# Editing a helical minibinder against a RelE/ParE family toxin

A tyrosine on a strand was the only aromatic residue in the binding site of the target, a type II toxin-antitoxin system RelE/ParE family toxin from Eubacteriales. The site also held aliphatic side chains and many arginines and lysines.

Target sequence: MTYKIKYLPLAVQDLNDIARYLSGFYPKTARRVLKEMREKITKLGDTPRMCEVYALDPTYRKLVADQYLVFYHVNENIKVVEIHRVLRGSWNLPQYLE

Starting binder, 72 residues: MSKSKRKKKLRKQIEKVAEQFDDAFDDLLEILDEAENGKIKRKEFDRKLERVLRKFKRLNKKNDRLIEKLKD

The predicted pose of the binder on its target:
Amino acid sequence: MTYKIKYLPLAVQDLNDIARYLSGFYPKTARRVLKEMREKITKLGDTPRMCEVYALDPTYRKLVADQYLVFYHVNENIKVVEIHRVLRGSWNLPQYLE
Amino acid sequence: MSKSKRKKKLRKQIEKVAEQFDDAFDDLLEILDEAENGKIKRKEFDRKLERVLRKFKRLNKKNDRLIEKLKD
Repeated sequence: MTYKIKYLPLAVQDLNDIARYLSGFYPKTARRVLKEMREKITKLGDTPRMCEVYALDPTYRKLVADQYLVFYHVNENIKVVEIHRVLRGSWNLPQYLE
Repeated sequence: MSKSKRKKKLRKQIEKVAEQFDDAFDDLLEILDEAENGKIKRKEFDRKLERVLRKFKRLNKKNDRLIEKLKD
């Protein structure tokens, strides 16, 4: 059974900010990174628990795409993967997940 | 309409929105490819980019409403 993918509003804003940033400074990198991110997020529909649990807040799972981390929940009751944030791996992550 | 039938209809609607989101993502990747290959200039690129990013927000709002109804 394939889970549906839901981006929360902040995750869509994160995605849009990344697209603007990379395309403005690194257009060649932007296409590669965004394609990788899309492909990996799509795979979560088939295997929602494939990624490791985030140790600092185990309600999240963490998907790695290039320098970015996709934080998500698996809502088993309605069979949805909820994408909560897309953040740079170098950030102080706990302040962005609260 | 029964809860089971309503949820099945909602999941079909959510799937359709997901397809539209995937199509918008394809548009984004194509716009980036055009810019990388010099096929569009900065002003046209900025216009196309913002159009796709607005579409992501619009589709996400629609998806959010549908998924909230699944929780009922």

The binder met the site with two helices, and its F21 and N60 lay against that tyrosine, target Y7. Each variant was made from the best design so far, called the working design, and compared with it. Target residues are marked as such, and all others belong to the binder. Every structure and binding outcome described here came from computation rather than experiment.

1. The first variant was A18->G/D33->E. A18 had no lasting target contact, while D33 formed a salt bridge with target R31. Computed binding went up, and both edits were kept. E33 preserved the bridge, G18 made no steady contact, and A35 now met target P27. The longer acid may have reached the arginine more comfortably, but neither edit was tested alone.

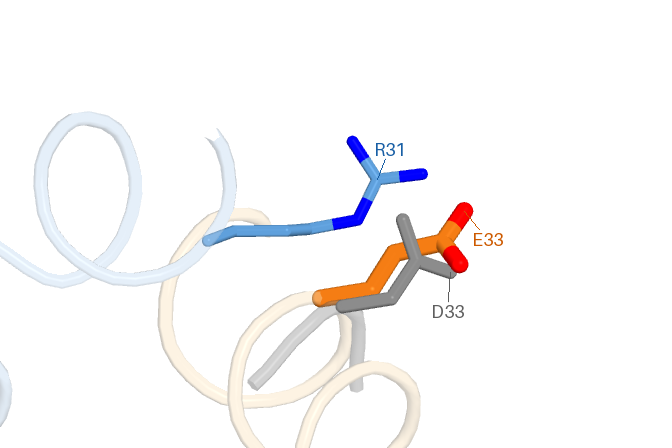
D33->E beside target R31, with the old side chain gray, the new one orange and target residues blue. Each close-up shows one of several predicted models, with close polar atoms joined by dashes; the discussion ignores those that don't recur across predictions.

2. E50->K/E68->L replaced two acids that formed salt bridges, E50 with target R20 and E68 with target K6. The variant was inferior by the score and was dropped. Neither new residue held a steady contact. Removing two favorable charge pairs from a basic surface was the likely cost.

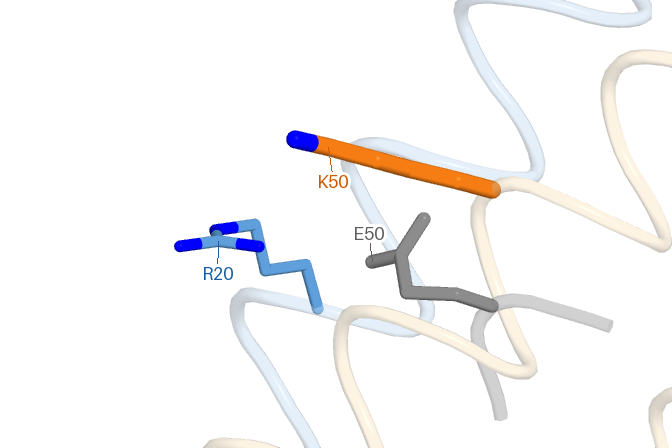
E50->K shown with target R20.

3. In E36->A/L53->K, the old glutamate had rested against target K28, and the leucine against target N16 and R20. Predicted binding was stronger, and this became the working design. A36 touched target K28 and R31, K53 hydrogen bonded to target Q13, and F21 and F25 gained contacts around target Y7. The benefit may have come partly from a resettling of the whole interface.

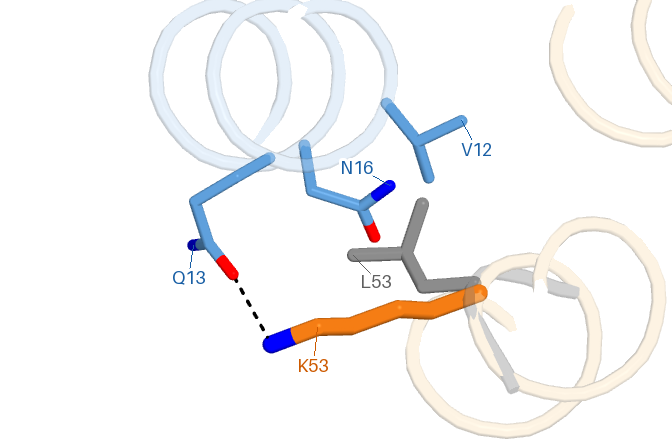
L53->K with target V12, Q13 and N16, the old binder overlaid on the new pose.

4. R11->Y/E33->M altered an arginine that hydrogen bonded to the backbone of target N77 and the acid paired with target R31. Computed binding hardly moved, so the working design stood. Y11 lay against target I78 and M33 against target R31, suggesting that nonpolar contact roughly compensated for the lost polar interactions.

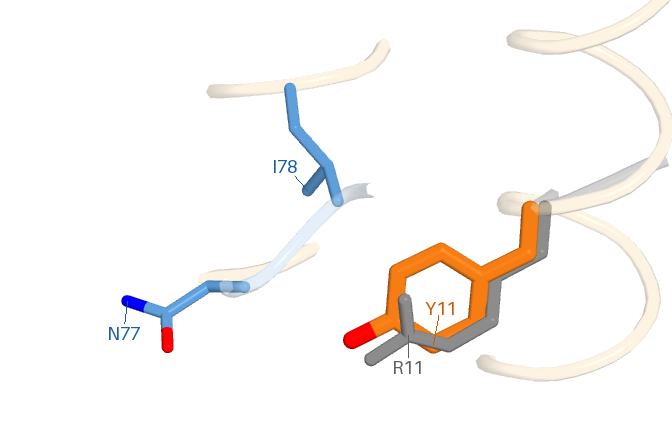
R11->Y near target N77 and I78.

5. Next came L29->D/R42->W. L29 had nestled among target L34, K35 and R38, while R42 hydrogen bonded to the backbone of target R20 despite their like charges. By the model, the variant was far less likely to bind, and it was discarded. D29 paired with target R31, W42 covered target R20, S23 and G24, and F21, L32 and A36 each lost contact with part of the site. Either a charge in a nonpolar patch or the bulky indole could have disturbed the fit.

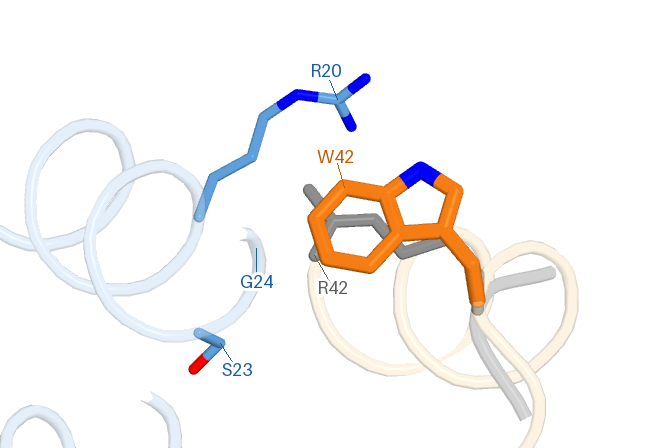
R42->W with target R20, S23 and G24.

6. E15->R/N63->H changed residues that touched target K4 and K6, respectively. The pair was predicted to be helpful and was carried forward. R15 stayed against target K4, H63 added a hydrogen bond to target K6, and D22 gained a backbone hydrogen bond with target R38. An unprotonated histidine nitrogen can accept a bond from lysine, which may have contributed. The contacts offered no clear reason to prefer arginine at position 15.

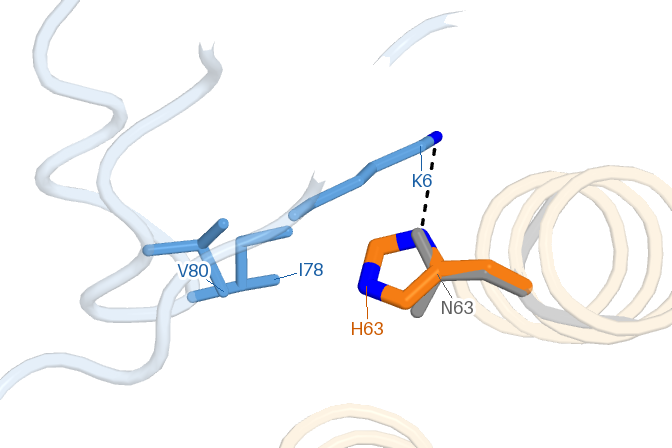
N63->H with target K6, I78 and V80.

7. L29->D/D46->E revisited the leucine lying on target L34, K35 and R38, and lengthened the acid paired with target R20. The score was about level, and neither edit was adopted. D29 now formed a salt bridge with target R38, while E46 kept its partner. This cast suspicion on W42 in variant 5, although the working design had changed in between.

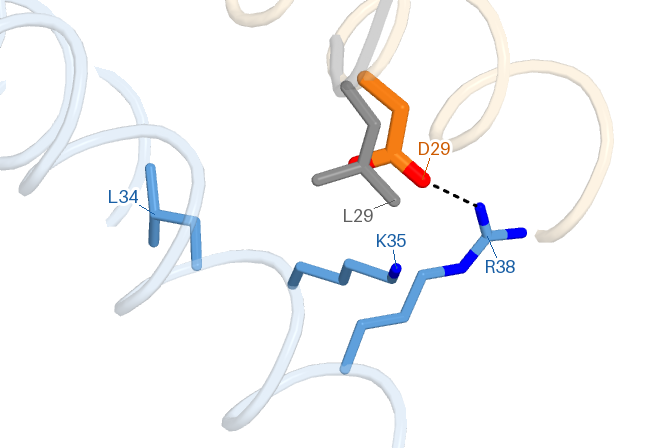
L29->D beside target L34, K35 and R38.

8. L49->M/N60->L edited the second helix. L49 had touched target N16, A19 and R20, and N60 had hydrogen bonded to the backbone of target Y7. Computed binding went down, and the variant was set aside. M49 touched only target R20, while L60 met target P9 and V12. A leucine side chain cannot make the amide's hydrogen bond, a plausible cost, though poorer packing at position 49 could also have mattered.

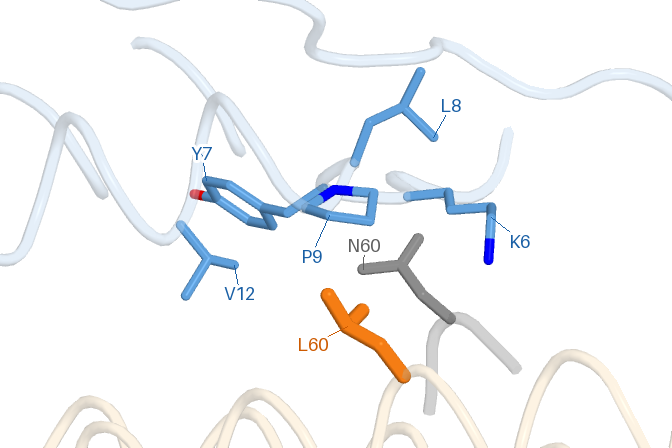
N60->L with target K6, Y7, L8, P9 and V12.

9. Before the edits L28->T/L29->I, L28 only grazed target A19, and L29 contacted target L34, K35 and R38. The pair was predicted to be harmless but was not retained. Both new residues kept the same partners, so the branching of the side chain at position 29 seemed to matter little.

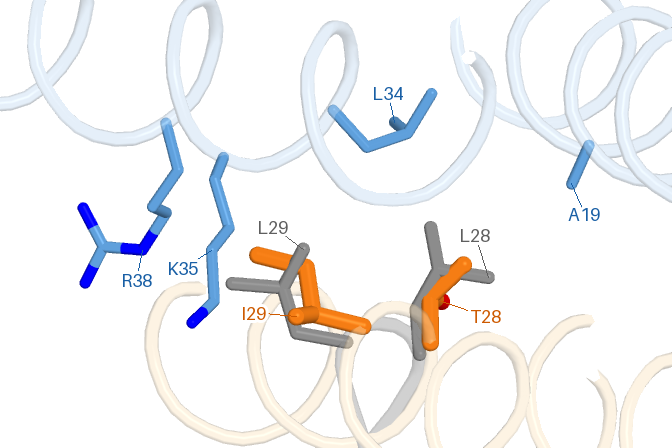
L28->T/L29->I with target A19, L34, K35 and R38.

10. R15->Q/L49->W replaced the arginine beside target K4 and the leucine on target N16, A19 and R20. Predicted binding was weaker, leaving the working design in place. Q15 added a hydrogen bond to the backbone of target I78, and W49 made one to target N16. However, W49 lost touch with target R20, and H63 lost its bond to target K6. The indole may have been too large to sit well against this helix.

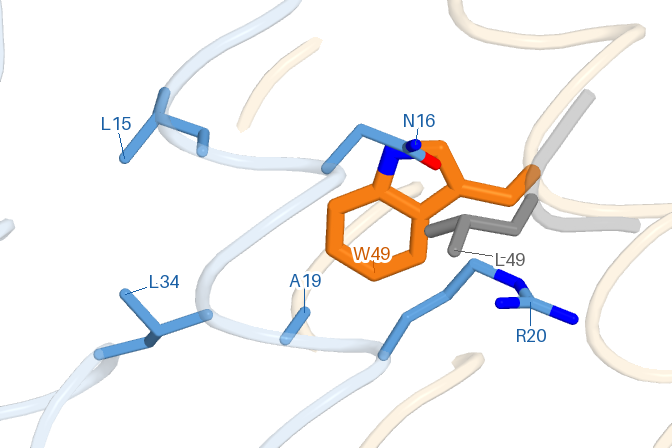
L49->W among target L15, N16, A19, R20 and L34.

11. E33->Q/L49->Q put amides in place of the acid bridging to target R31 and the leucine spanning target N16, A19 and R20. The model found this variant about as likely to bind, and it was not taken up. Q33 hydrogen bonded to target R31 and Q49 to target N16, while D22 gained a salt bridge with target R38. These polar contacts perhaps balanced what was lost.

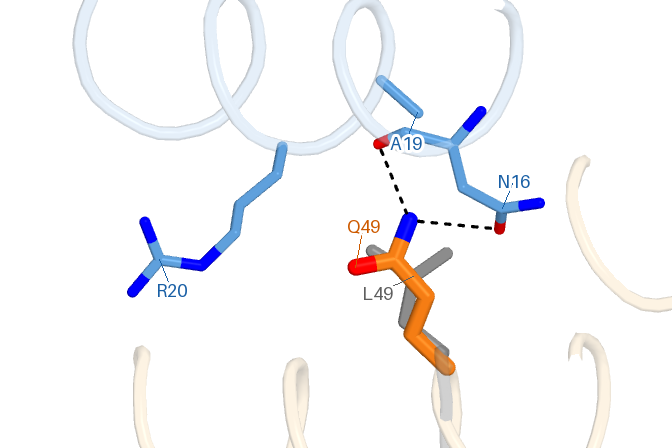
L49->Q with target N16, A19 and R20.

12. In F25->Y/D46->E, the original ring lay among target Y7, L15 and R38, and the acid paired with target R20. Computed binding held steady, and the working design was unchanged. Both residues kept their contacts, and Y25 added a hydrogen bond to the backbone of target L34. That bond may only have repaid the cost of taking a hydroxyl out of water.

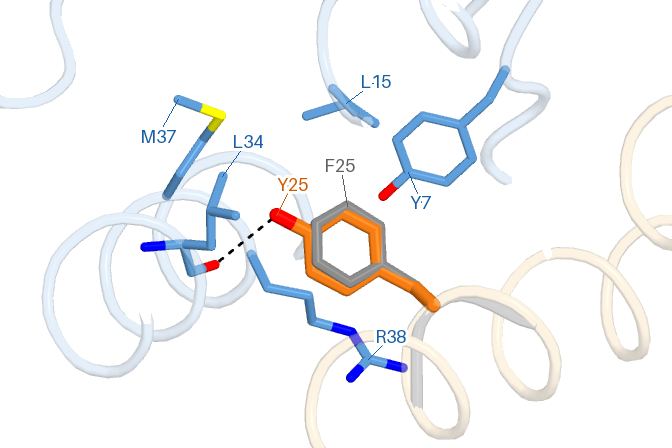
F25->Y among target Y7, L15, L34, M37 and R38.

13. E19->I/L29->V changed an acid that only brushed target K4 and the leucine on target L34, K35 and R38. Neither superior nor inferior by the score, the variant was left behind. I19 remained peripheral, and the shorter V29 reached only target K35. Position 29 appeared more forgiving than its contacts suggested.

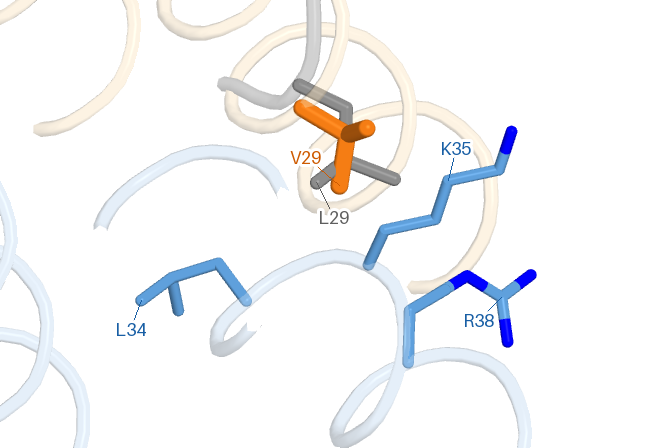
L29->V beside target L34, K35 and R38.

14. F21->I/A36->Y removed a ring lying against target K6 and Y7, and added one where alanine met target K28 and R31. Predicted binding was much weaker, and the edits were rejected. I21 kept only target Y7, while Y36 extended to target P27. L32, N60 and H63 all lost interactions. Losing the flat ring, crowding the other end of the helix, or both could have unsettled the interface.

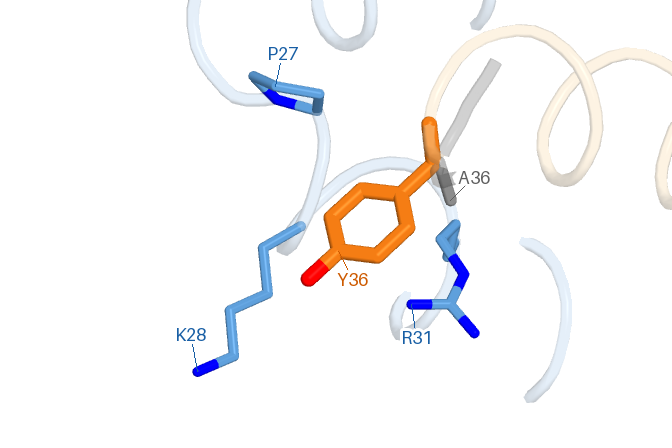
A36->Y with target P27, K28 and R31.

15. D26->T/F45->S replaced the acid paired with target R38 and a ring resting on target R20 and S23. The edits were predicted to be harmless, though they were not kept. T26 hydrogen bonded to target R38, and S45 scarcely reached target S23. The ring seemed dispensable, perhaps because R15, R42 and K53 picked up contacts.

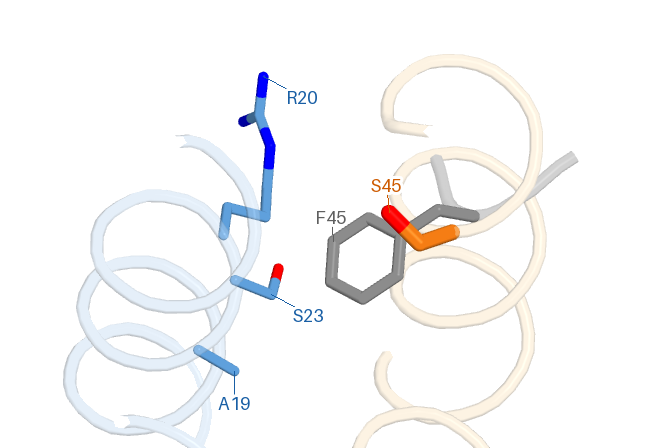
F45->S near target A19, R20 and S23.

16. R11->K/E33->R exchanged an arginine that just reached target N77 and reversed the charge facing target R31. Computed binding was essentially unchanged, so the working design remained. K11 had no steady contact, and R33 still lay along target R31. As in variants 4 and 11, the salt bridge seemed unnecessary when a long side chain maintained contact.

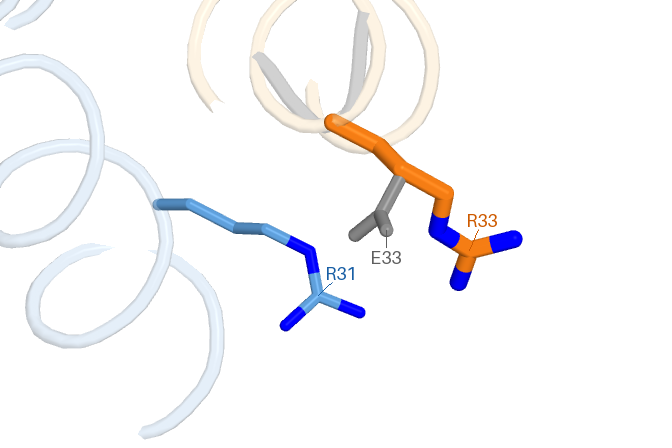
E33->R beside target R31.

17. D26->E/L49->F enlarged both the acid bridging to target R38 and the leucine against target N16, A19 and R20. This variant was less likely to bind, by the model, and was dropped. Both positions kept their partners, but K53 lost its hydrogen bond to target Q13. Together with variants 8 and 10, this suggested that longer or bulkier nonpolar side chains fitted poorly at position 49, though each came with another edit.

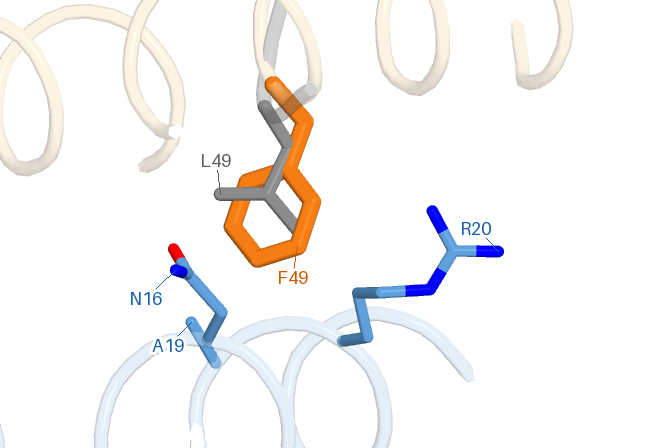
L49->F with target N16, A19 and R20.

18. In I14->K/F25->M, the isoleucine had no persistent contact, and the ring touched target Y7, L15 and R38. Predicted binding stayed much the same, and the edits were not adopted. K14 hydrogen bonded to the backbone of target I78, while M25 retained target Y7 and R38. Flexible methionine may have filled enough of the ring's space, or the new bond may have offset a loss.

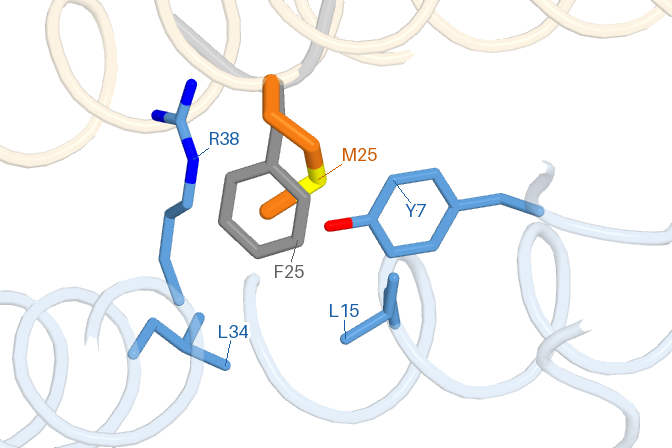
F25->M among target Y7, L15, L34 and R38.

19. D26->W/D46->Y put aromatic rings in place of the acids paired with target R38 and R20, respectively. The score showed no real difference, and the working design stood. W26 lay against target K35 and R38, Y46 lay against target R20, and D22 formed a salt bridge with target R38. Rings can lie favorably along long basic side chains, which probably helped offset the lost charge pairs.

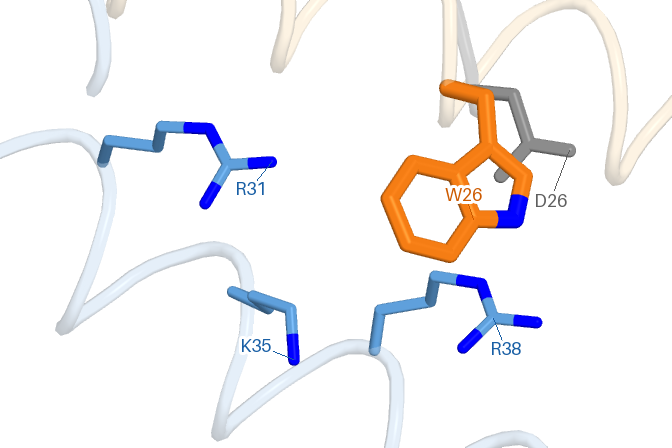
D26->W with target R31, K35 and R38.

The best design overall was variant 6, which carried E15->R/A18->G/D33->E/E36->A/L53->K/N63->H. It was far superior to the starting design by the score, and its interface was predicted with confidence.

Final binder: MSKSKRKKKLRKQIRKVGEQFDDAFDDLLEILEEAANGKIKRKEFDRKLERVKRKFKRLNKKHDRLIEKLKD

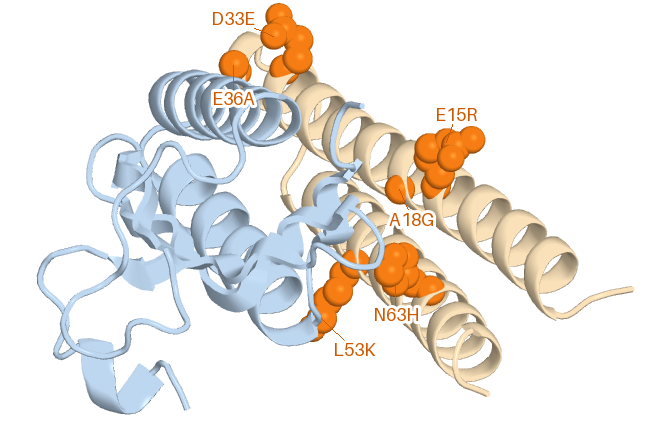
The whole final complex, with the target pale blue, the binder pale orange and side chains that differ from the start as orange spheres.

The predictions favored a binder whose first helix laid a nonpolar stripe across the site: F21 and F25 around target Y7, L29 and L32 against target L34, and a small A36 near target K28. Tyrosine or methionine was tolerated at position 25, and isoleucine or valine at 29. On the second helix, they favored leucine at 49, with glutamine tolerated, and hydrogen bonding side chains at 53, 60 and 63, directed at target Q13, the backbone of target Y7 and target K6. Acids at 26, 33, 46 and 64 complemented target R38, R31, R20 and K6, although the first three could give way to other side chains that preserved contact.

Because edits came in pairs, the warnings also applied to pairs. The largest predicted losses followed isoleucine at 21 with tyrosine at 36, and aspartate at 29 with tryptophan at 42. The predictions also disfavored removing the acids at 50 and 68 together, and every variant with methionine, phenylalanine or tryptophan at 49, including the one that gave up the hydrogen bond from N60.